# A nanobody against an Acidobacteriota nucleotide pyrophosphohydrolase

The surface this nanobody covers is mostly helical, with a short loop, and is rich in leucine and alanine. It belongs to a nucleotide pyrophosphohydrolase from an Acidobacteriota bacterium, possibly one domain of the full protein.

Target: MSLLPLTPPQSSDSNTNWRDLYRAALLELDPSKLAQRVAEAESAVTAKANELFRNGDGNSEESEDLSDALYALQALRSVLKHASTTVDKPNDMEVA

Starting nanobody: EVQLVESGGGLVQAGGSLRLSCVASGITVENSILAWYRQPPGNERDWVATIVGGPTFYADSVKGRFTVSRDNAKNTLYLQMNSLEPEDTATYYCWDQLNGIWGQGTLVTVSS

The two are predicted to dock like this:
Amino acid sequence: MSLLPLTPPQSSDSNTNWRDLYRAALLELDPSKLAQRVAEAESAVTAKANELFRNGDGNSEESEDLSDALYALQALRSVLKHASTTVDKPNDMEVA
Amino acid sequence: EVQLVESGGGLVQAGGSLRLSCVASGITVENSILAWYRQPPGNERDWVATIVGGPTFYADSVKGRFTVSRDNAKNTLYLQMNSLEPEDTATYYCWDQLNGIWGQGTLVTVSS
């Protein structure tokens, strides 16, 4: 595949990525993938929120949705961190 | 071990209300990522709602009609279903996203 089909979506609202990643994190059925999905989503949400803030769009509906998503992702990460601490021995240690 | 037991399903008239319960053991619902899914007869399992700590999230088809909540003292997740329609007929499952555990489901039938 010699072609570069994707011009990066350089529009001011390349927002479809963050919503897709957020839903993927919410709906991930494989527990081993959840931490990765949350990290990807949080990165995208944070980046979009910063973009909107810099552009003066901090009061948009999208900005409100991003705030809700960030709250959810931080809650997910907190639960994942607590669960990881409770397990405290990932499979790399053959304990348990 | 993690176990989830749903209850509260039954037959209800369109426009009616029903509350489902999911009693958890082996986890604390306060520190979990819990969701409701439903499987209409002859169809695939569809996402309904998720609760993560404080925030809750809903599929578009149920927004404004369904509310998920929890009771930490009873270690129980609830789904309050209002303004039910025949399309809401399904087996409803509780899901523990951290552990990949499903409950056995509770059948909701909405008749016109």

Every structure and binding effect here is computed rather than measured. Residues are numbered sequentially along each chain, not by an antibody scheme. All mutations are in the nanobody, and each mutant is compared with the parent sequence, the best design so far.

## Phe57→Trp

Phe57, in CDR2, rests on the target's Ala72. What happens when its ring grows into tryptophan's?

Prediction: The mutation is expected to hurt binding. No reliable pose emerges, perhaps because the larger, rigid ring is hard to accommodate here.

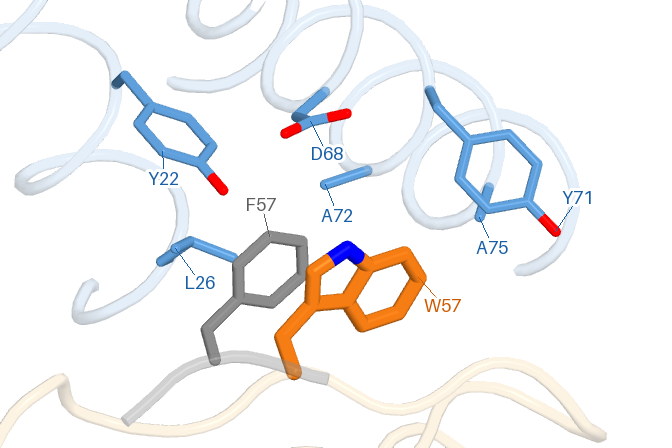
Phe57→Trp near target Leu26, Tyr71 and Ala72, with the old side chain gray, the new one orange and target residues blue. The close-ups each come from a single predicted structure, whose polar contacts are dashed; the text counts only contacts that most of the models share.

## Leu98→Gly

In CDR3, Leu98 lies against target Leu80. What does removing its side chain do?

Prediction: Computed binding goes down sharply, and the nanobody's placement becomes uncertain. Glycine probably gives up a valuable hydrophobic contact and may also loosen the loop.

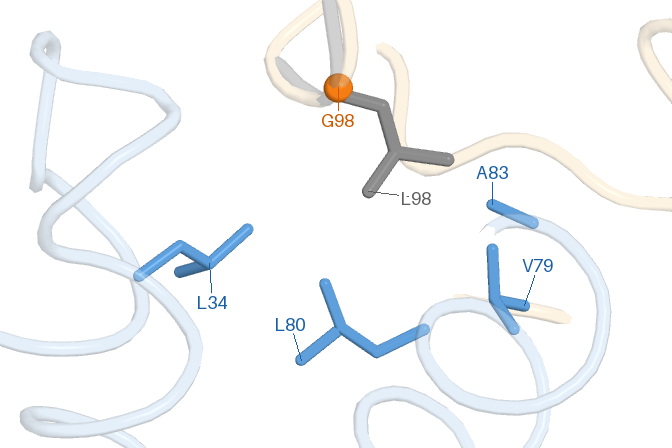
Leu98→Gly, laid onto the parent's pose, beside target Val79, Leu80 and Ala83.

## Gly100→Lys

Gly100, also in CDR3, only grazes target Pro31. How does a long, positively charged lysine fare there?

Prediction: It is predicted to weaken binding greatly, leaving no dependable pose. So faint a contact explains little; the loop may need glycine's small size or backbone freedom.

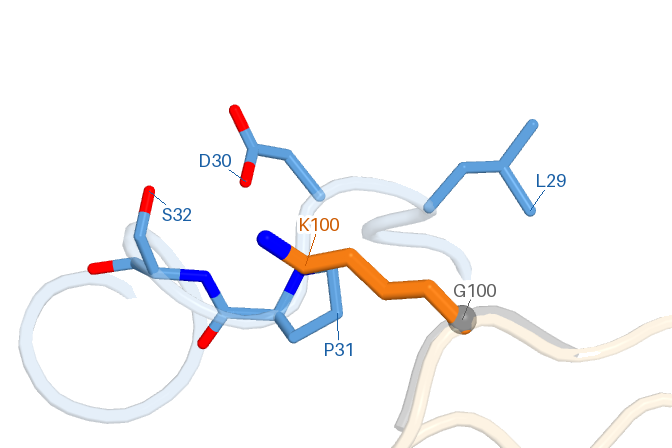
Gly100→Lys, laid onto the parent's pose, near target Asp30, Pro31 and Ser32.

## Phe57→Ala

What if Phe57, which touches target Ala72, is trimmed to a methyl group?

Prediction: Computed binding stays about level, and the parent sequence is kept. Ala57 touches target Leu26 instead, suggesting that the aromatic ring is dispensable.

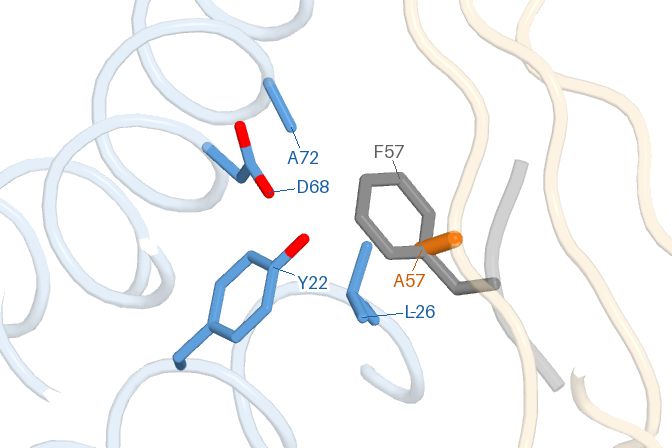
Phe57→Ala with target Tyr22, Leu26 and Ala72.

## Asn31→Lys and Phe57→Tyr

Asn31, in CDR1, meets target His82, while Phe57 meets target Ala72. What comes of adding a charge at the first position and a hydroxyl at the second?

Prediction: The pair is computed to be unfavorable, with no well-defined pose. Either the lysine or the larger, more polar ring could be responsible.

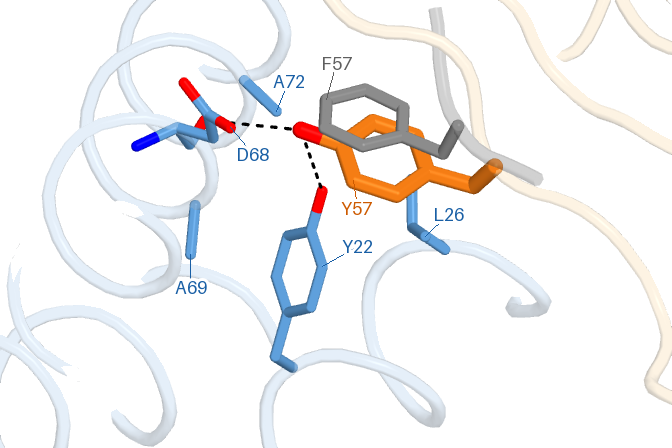
Phe57→Tyr near target Leu26, Asp68 and Ala72.

## Gly53→Leu

Gly53, in CDR2, makes no consistent contact with the target. What does a leucine do in its place?

Prediction: This mutation is predicted to strengthen binding, and the mutant becomes the parent sequence. Leu53 settles against target Ala75 and Val79. Those residues sit one helical turn apart, so a single leucine can reach both, probably shielding more nonpolar surface from water.

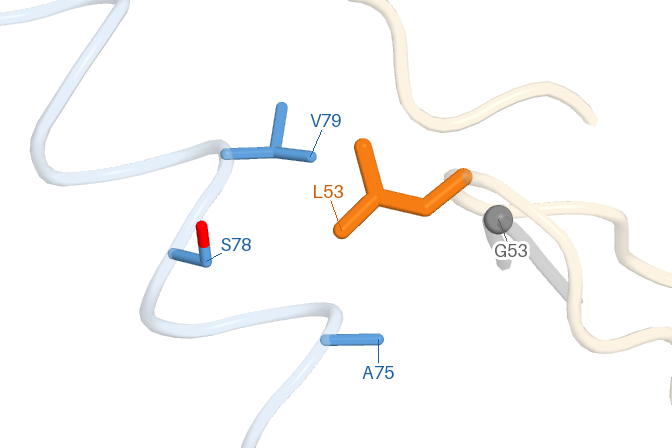
Gly53→Leu beside target Ala75, Ser78 and Val79.

## Pro55→Gln and Leu98→Arg

Pro55, in CDR2, leans on target Tyr71, and Leu98 now touches target Val79 and Leu80. How does the interface respond when both turn polar?

Prediction: Together they are expected to impair binding. The nanobody adopts a different pose, with Gln55 on target Thr46 and Arg98 forming a salt bridge to target Asp68 while touching Tyr71. The ion pair apparently fails to repay the loss of the original packing, though neither mutation can be blamed alone.

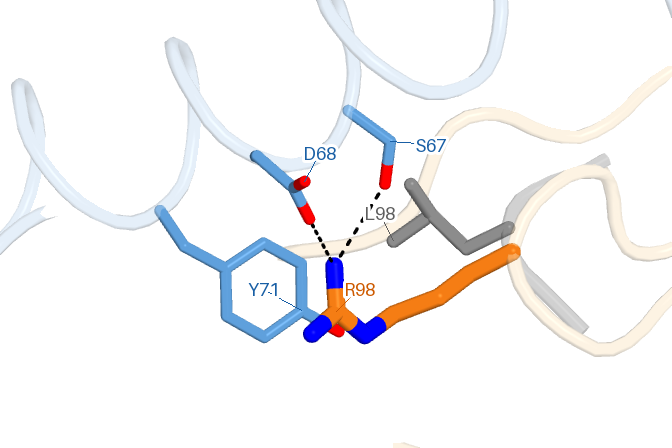
Leu98→Arg, with the old binder laid onto the new pose, near target Ser67, Asp68 and Tyr71.

## Leu98→Tyr

What about an aromatic tyrosine in place of Leu98, against target Val79 and Leu80?

Prediction: The change is computed to be strongly unfavorable, and no trustworthy pose is found. Since glycine also fares badly, this spot seems to need a nonpolar side chain of about leucine's size.

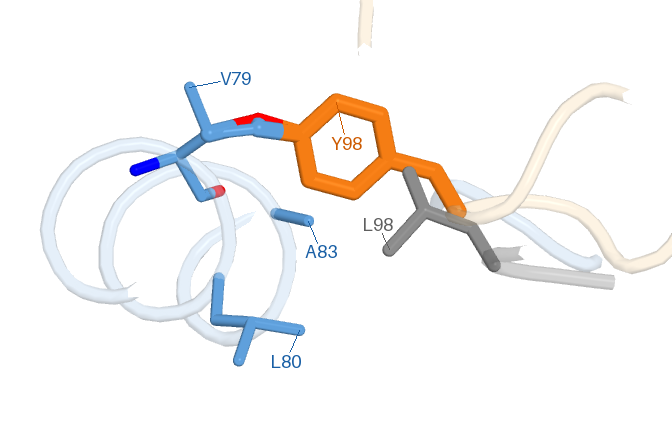
Leu98→Tyr beside target Val79, Leu80 and Ala83.

## Ile33→Arg

Ile33, in CDR1, sits on target Leu76 and Val79. What follows if it becomes arginine?

Prediction: Computed binding falls steeply, and the complex has no clear arrangement. Arginine would likely bury a long, charged side chain among hydrocarbons that cannot replace its lost water.

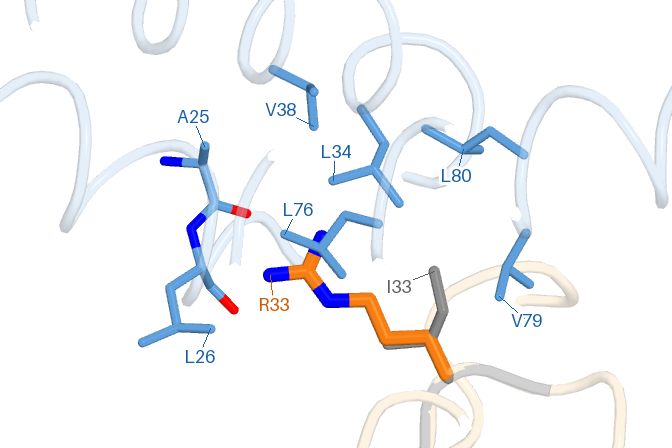
Ile33→Arg, laid onto the parent's pose, among target Leu26, Leu76, Val79 and Leu80.

## Val52→Trp

Val52, in CDR2, touches target Ala75, Leu76 and Val79. How does a much larger hydrophobic residue do here?

Prediction: Tryptophan is expected to hurt binding badly, and the pose is left unresolved. Valine already reaches three residues of the helix, so there is probably little room to spare.

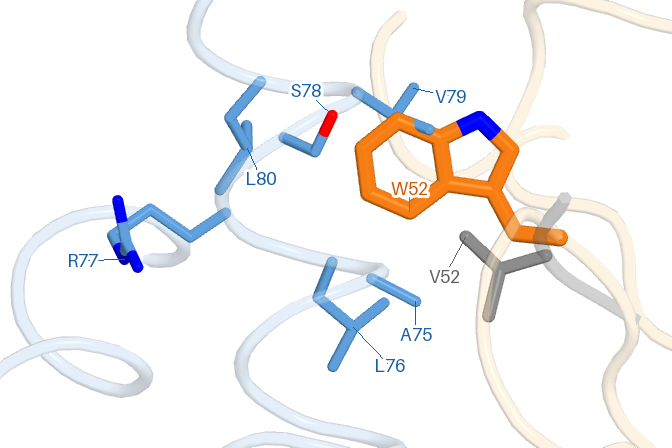
Val52→Trp, laid onto the parent's pose, against target Ala75, Leu76 and Val79.

## Thr28→Asp and Trp95→Phe

Thr28, in CDR1, has no lasting target contact, while Trp95, at the base of CDR3, meets Leu29 in the target's loop. What results from an acid at the first and a smaller ring at the second?

Prediction: The pair is predicted to improve binding, and both mutations enter the parent sequence. Asp28 still makes no regular contact, and Phe95 keeps target Leu29. The smaller ring may fit more comfortably, but the contacts do not explain the gain, and either mutation could supply it.

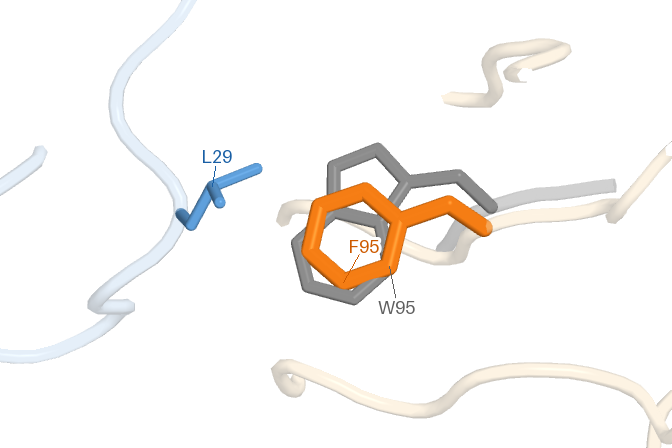
Trp95→Phe beside target Leu29.

## Leu98→Ile

Leu98 now spans target Val79, Leu80 and Ala83. What does its isomer, isoleucine, do?

Prediction: Computed binding is essentially unchanged, so leucine stays. Ile98 keeps target Val79 and Ala83, while the nanobody's Ile33 picks up target Leu80. Similar size and aliphatic character appear to be enough.

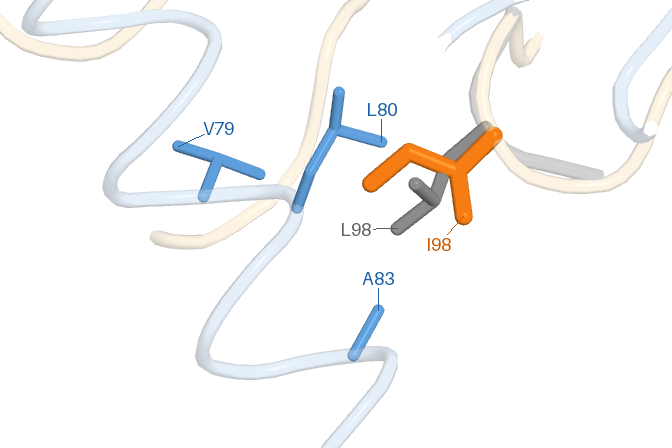
Leu98→Ile with target Val79, Leu80 and Ala83.

## Phe57→Met

Phe57 still rests on target Ala72. What happens when a flexible methionine replaces the ring?

Prediction: Methionine is expected to help binding and joins the parent sequence. It keeps target Ala72, which the nanobody's Pro55 now touches too. A slender chain may let CDR2 settle closer than a ring allows, while offering more packing surface than alanine.

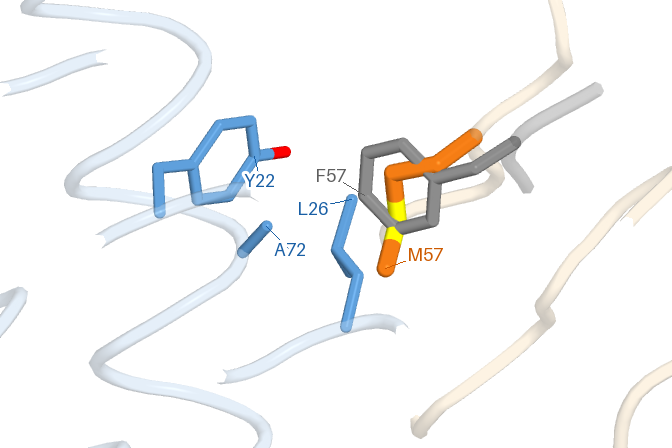
Phe57→Met near target Tyr22, Leu26 and Ala72.

## Ile33→Phe

What if Ile33, on target Leu76 and Val79, stays nonpolar but becomes aromatic?

Prediction: This is predicted to weaken binding. Phe33 reaches target Leu26, Leu34 and Leu76 but leaves Val79, and the nanobody's Thr50 gains target Leu26. Meanwhile Gln97, in CDR3, loses both its hydrogen bond to the backbone of target Ala25 and its contact with target Leu34. The ring seems to win contacts at the expense of a better-placed neighbor.

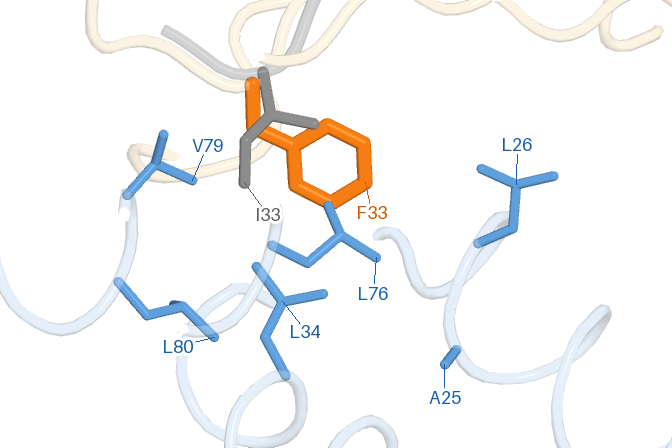
Ile33→Phe among target Ala25, Leu26, Leu34, Leu76 and Val79.

## Val52→Leu

Val52 lies on target Ala75, Leu76 and Val79. What is the effect of leucine, just one carbon larger?

Prediction: Computed binding drops a long way. Leu52 keeps target Ala75 and Leu76 but loses Val79, and the nanobody's Leu53 comes off both Ala75 and Val79. As with tryptophan, the extra bulk probably holds this part of CDR2 away from the helix.

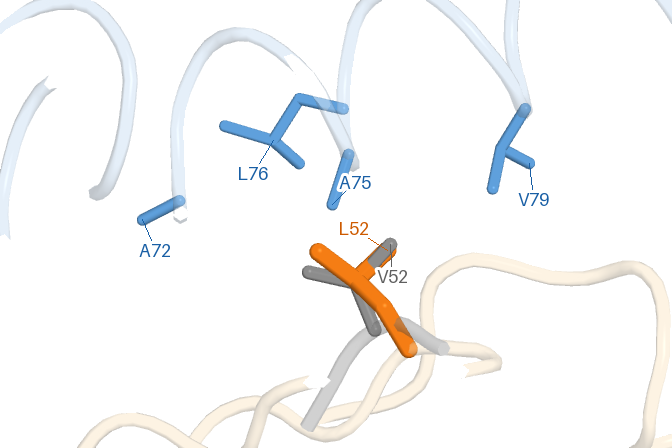
Val52→Leu beside target Ala75, Leu76 and Val79.

## Gly54→Ile and Leu98→Tyr

Gly54, in CDR2, just brushes target Tyr71, and Leu98 contacts target Leu80 and Ala83. What happens when both grow?

Prediction: The combination is predicted to impair binding severely, and no convincing pose appears. Tyr98 alone already carries a large computed penalty in an earlier parent, so this says little about Ile54.

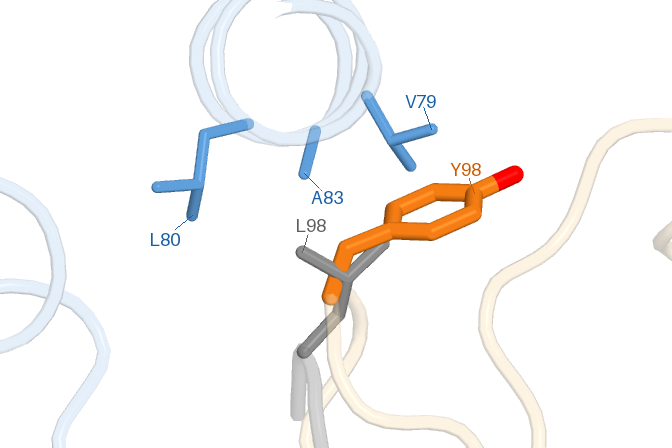
Leu98→Tyr near target Val79, Leu80 and Ala83.

## What the target wants from a binder

The best design carries Thr28→Asp, Gly53→Leu, Phe57→Met and Trp95→Phe. It is predicted to bind far more strongly than the starting nanobody, with a confidently modelled interface.

Final nanobody: EVQLVESGGGLVQAGGSLRLSCVASGIDVENSILAWYRQPPGNERDWVATIVLGPTMYADSVKGRFTVSRDNAKNTLYLQMNSLEPEDTATYYCFDQLNGIWGQGTLVTVSS

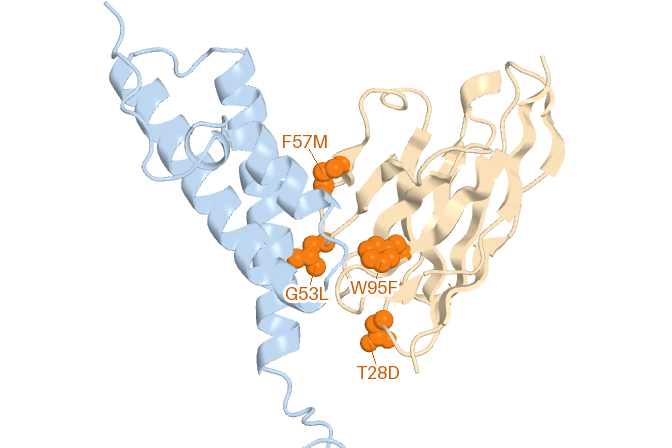
The whole final complex, with the target pale blue, the nanobody pale orange and side chains that differ from the start as orange spheres.

The predictions favor closely fitted aliphatic side chains along the target helix from Tyr71 to Ala83. On the nanobody, that means isoleucine at 33 against target Leu76 and Val79, a compact valine at 52 and leucine at 53 over target Ala75 and Val79, and methionine at 57 on target Ala72. Position 98 suits leucine or isoleucine near target Ala83, while Pro55 covers target Tyr71, Ala72 and Ala75.

On the other side of the modelled site, the nanobody's Tyr37, Phe95 and Trp102 gather around target Leu29, and its Trp47 covers target Leu26 and Leu27. Gln97 supplies the polar anchor, hydrogen bonding to the backbone of target Ala25, Leu26 and Glu28. These positions are never mutated alone, so their roles rest mainly on the computed structure.

The predictions argue against arginine or phenylalanine at nanobody position 33, added bulk at 52, tryptophan at 57, glycine or tyrosine at 98, and lysine in place of Gly100. They favor covering unused nonpolar surface, provided the neighboring contacts survive.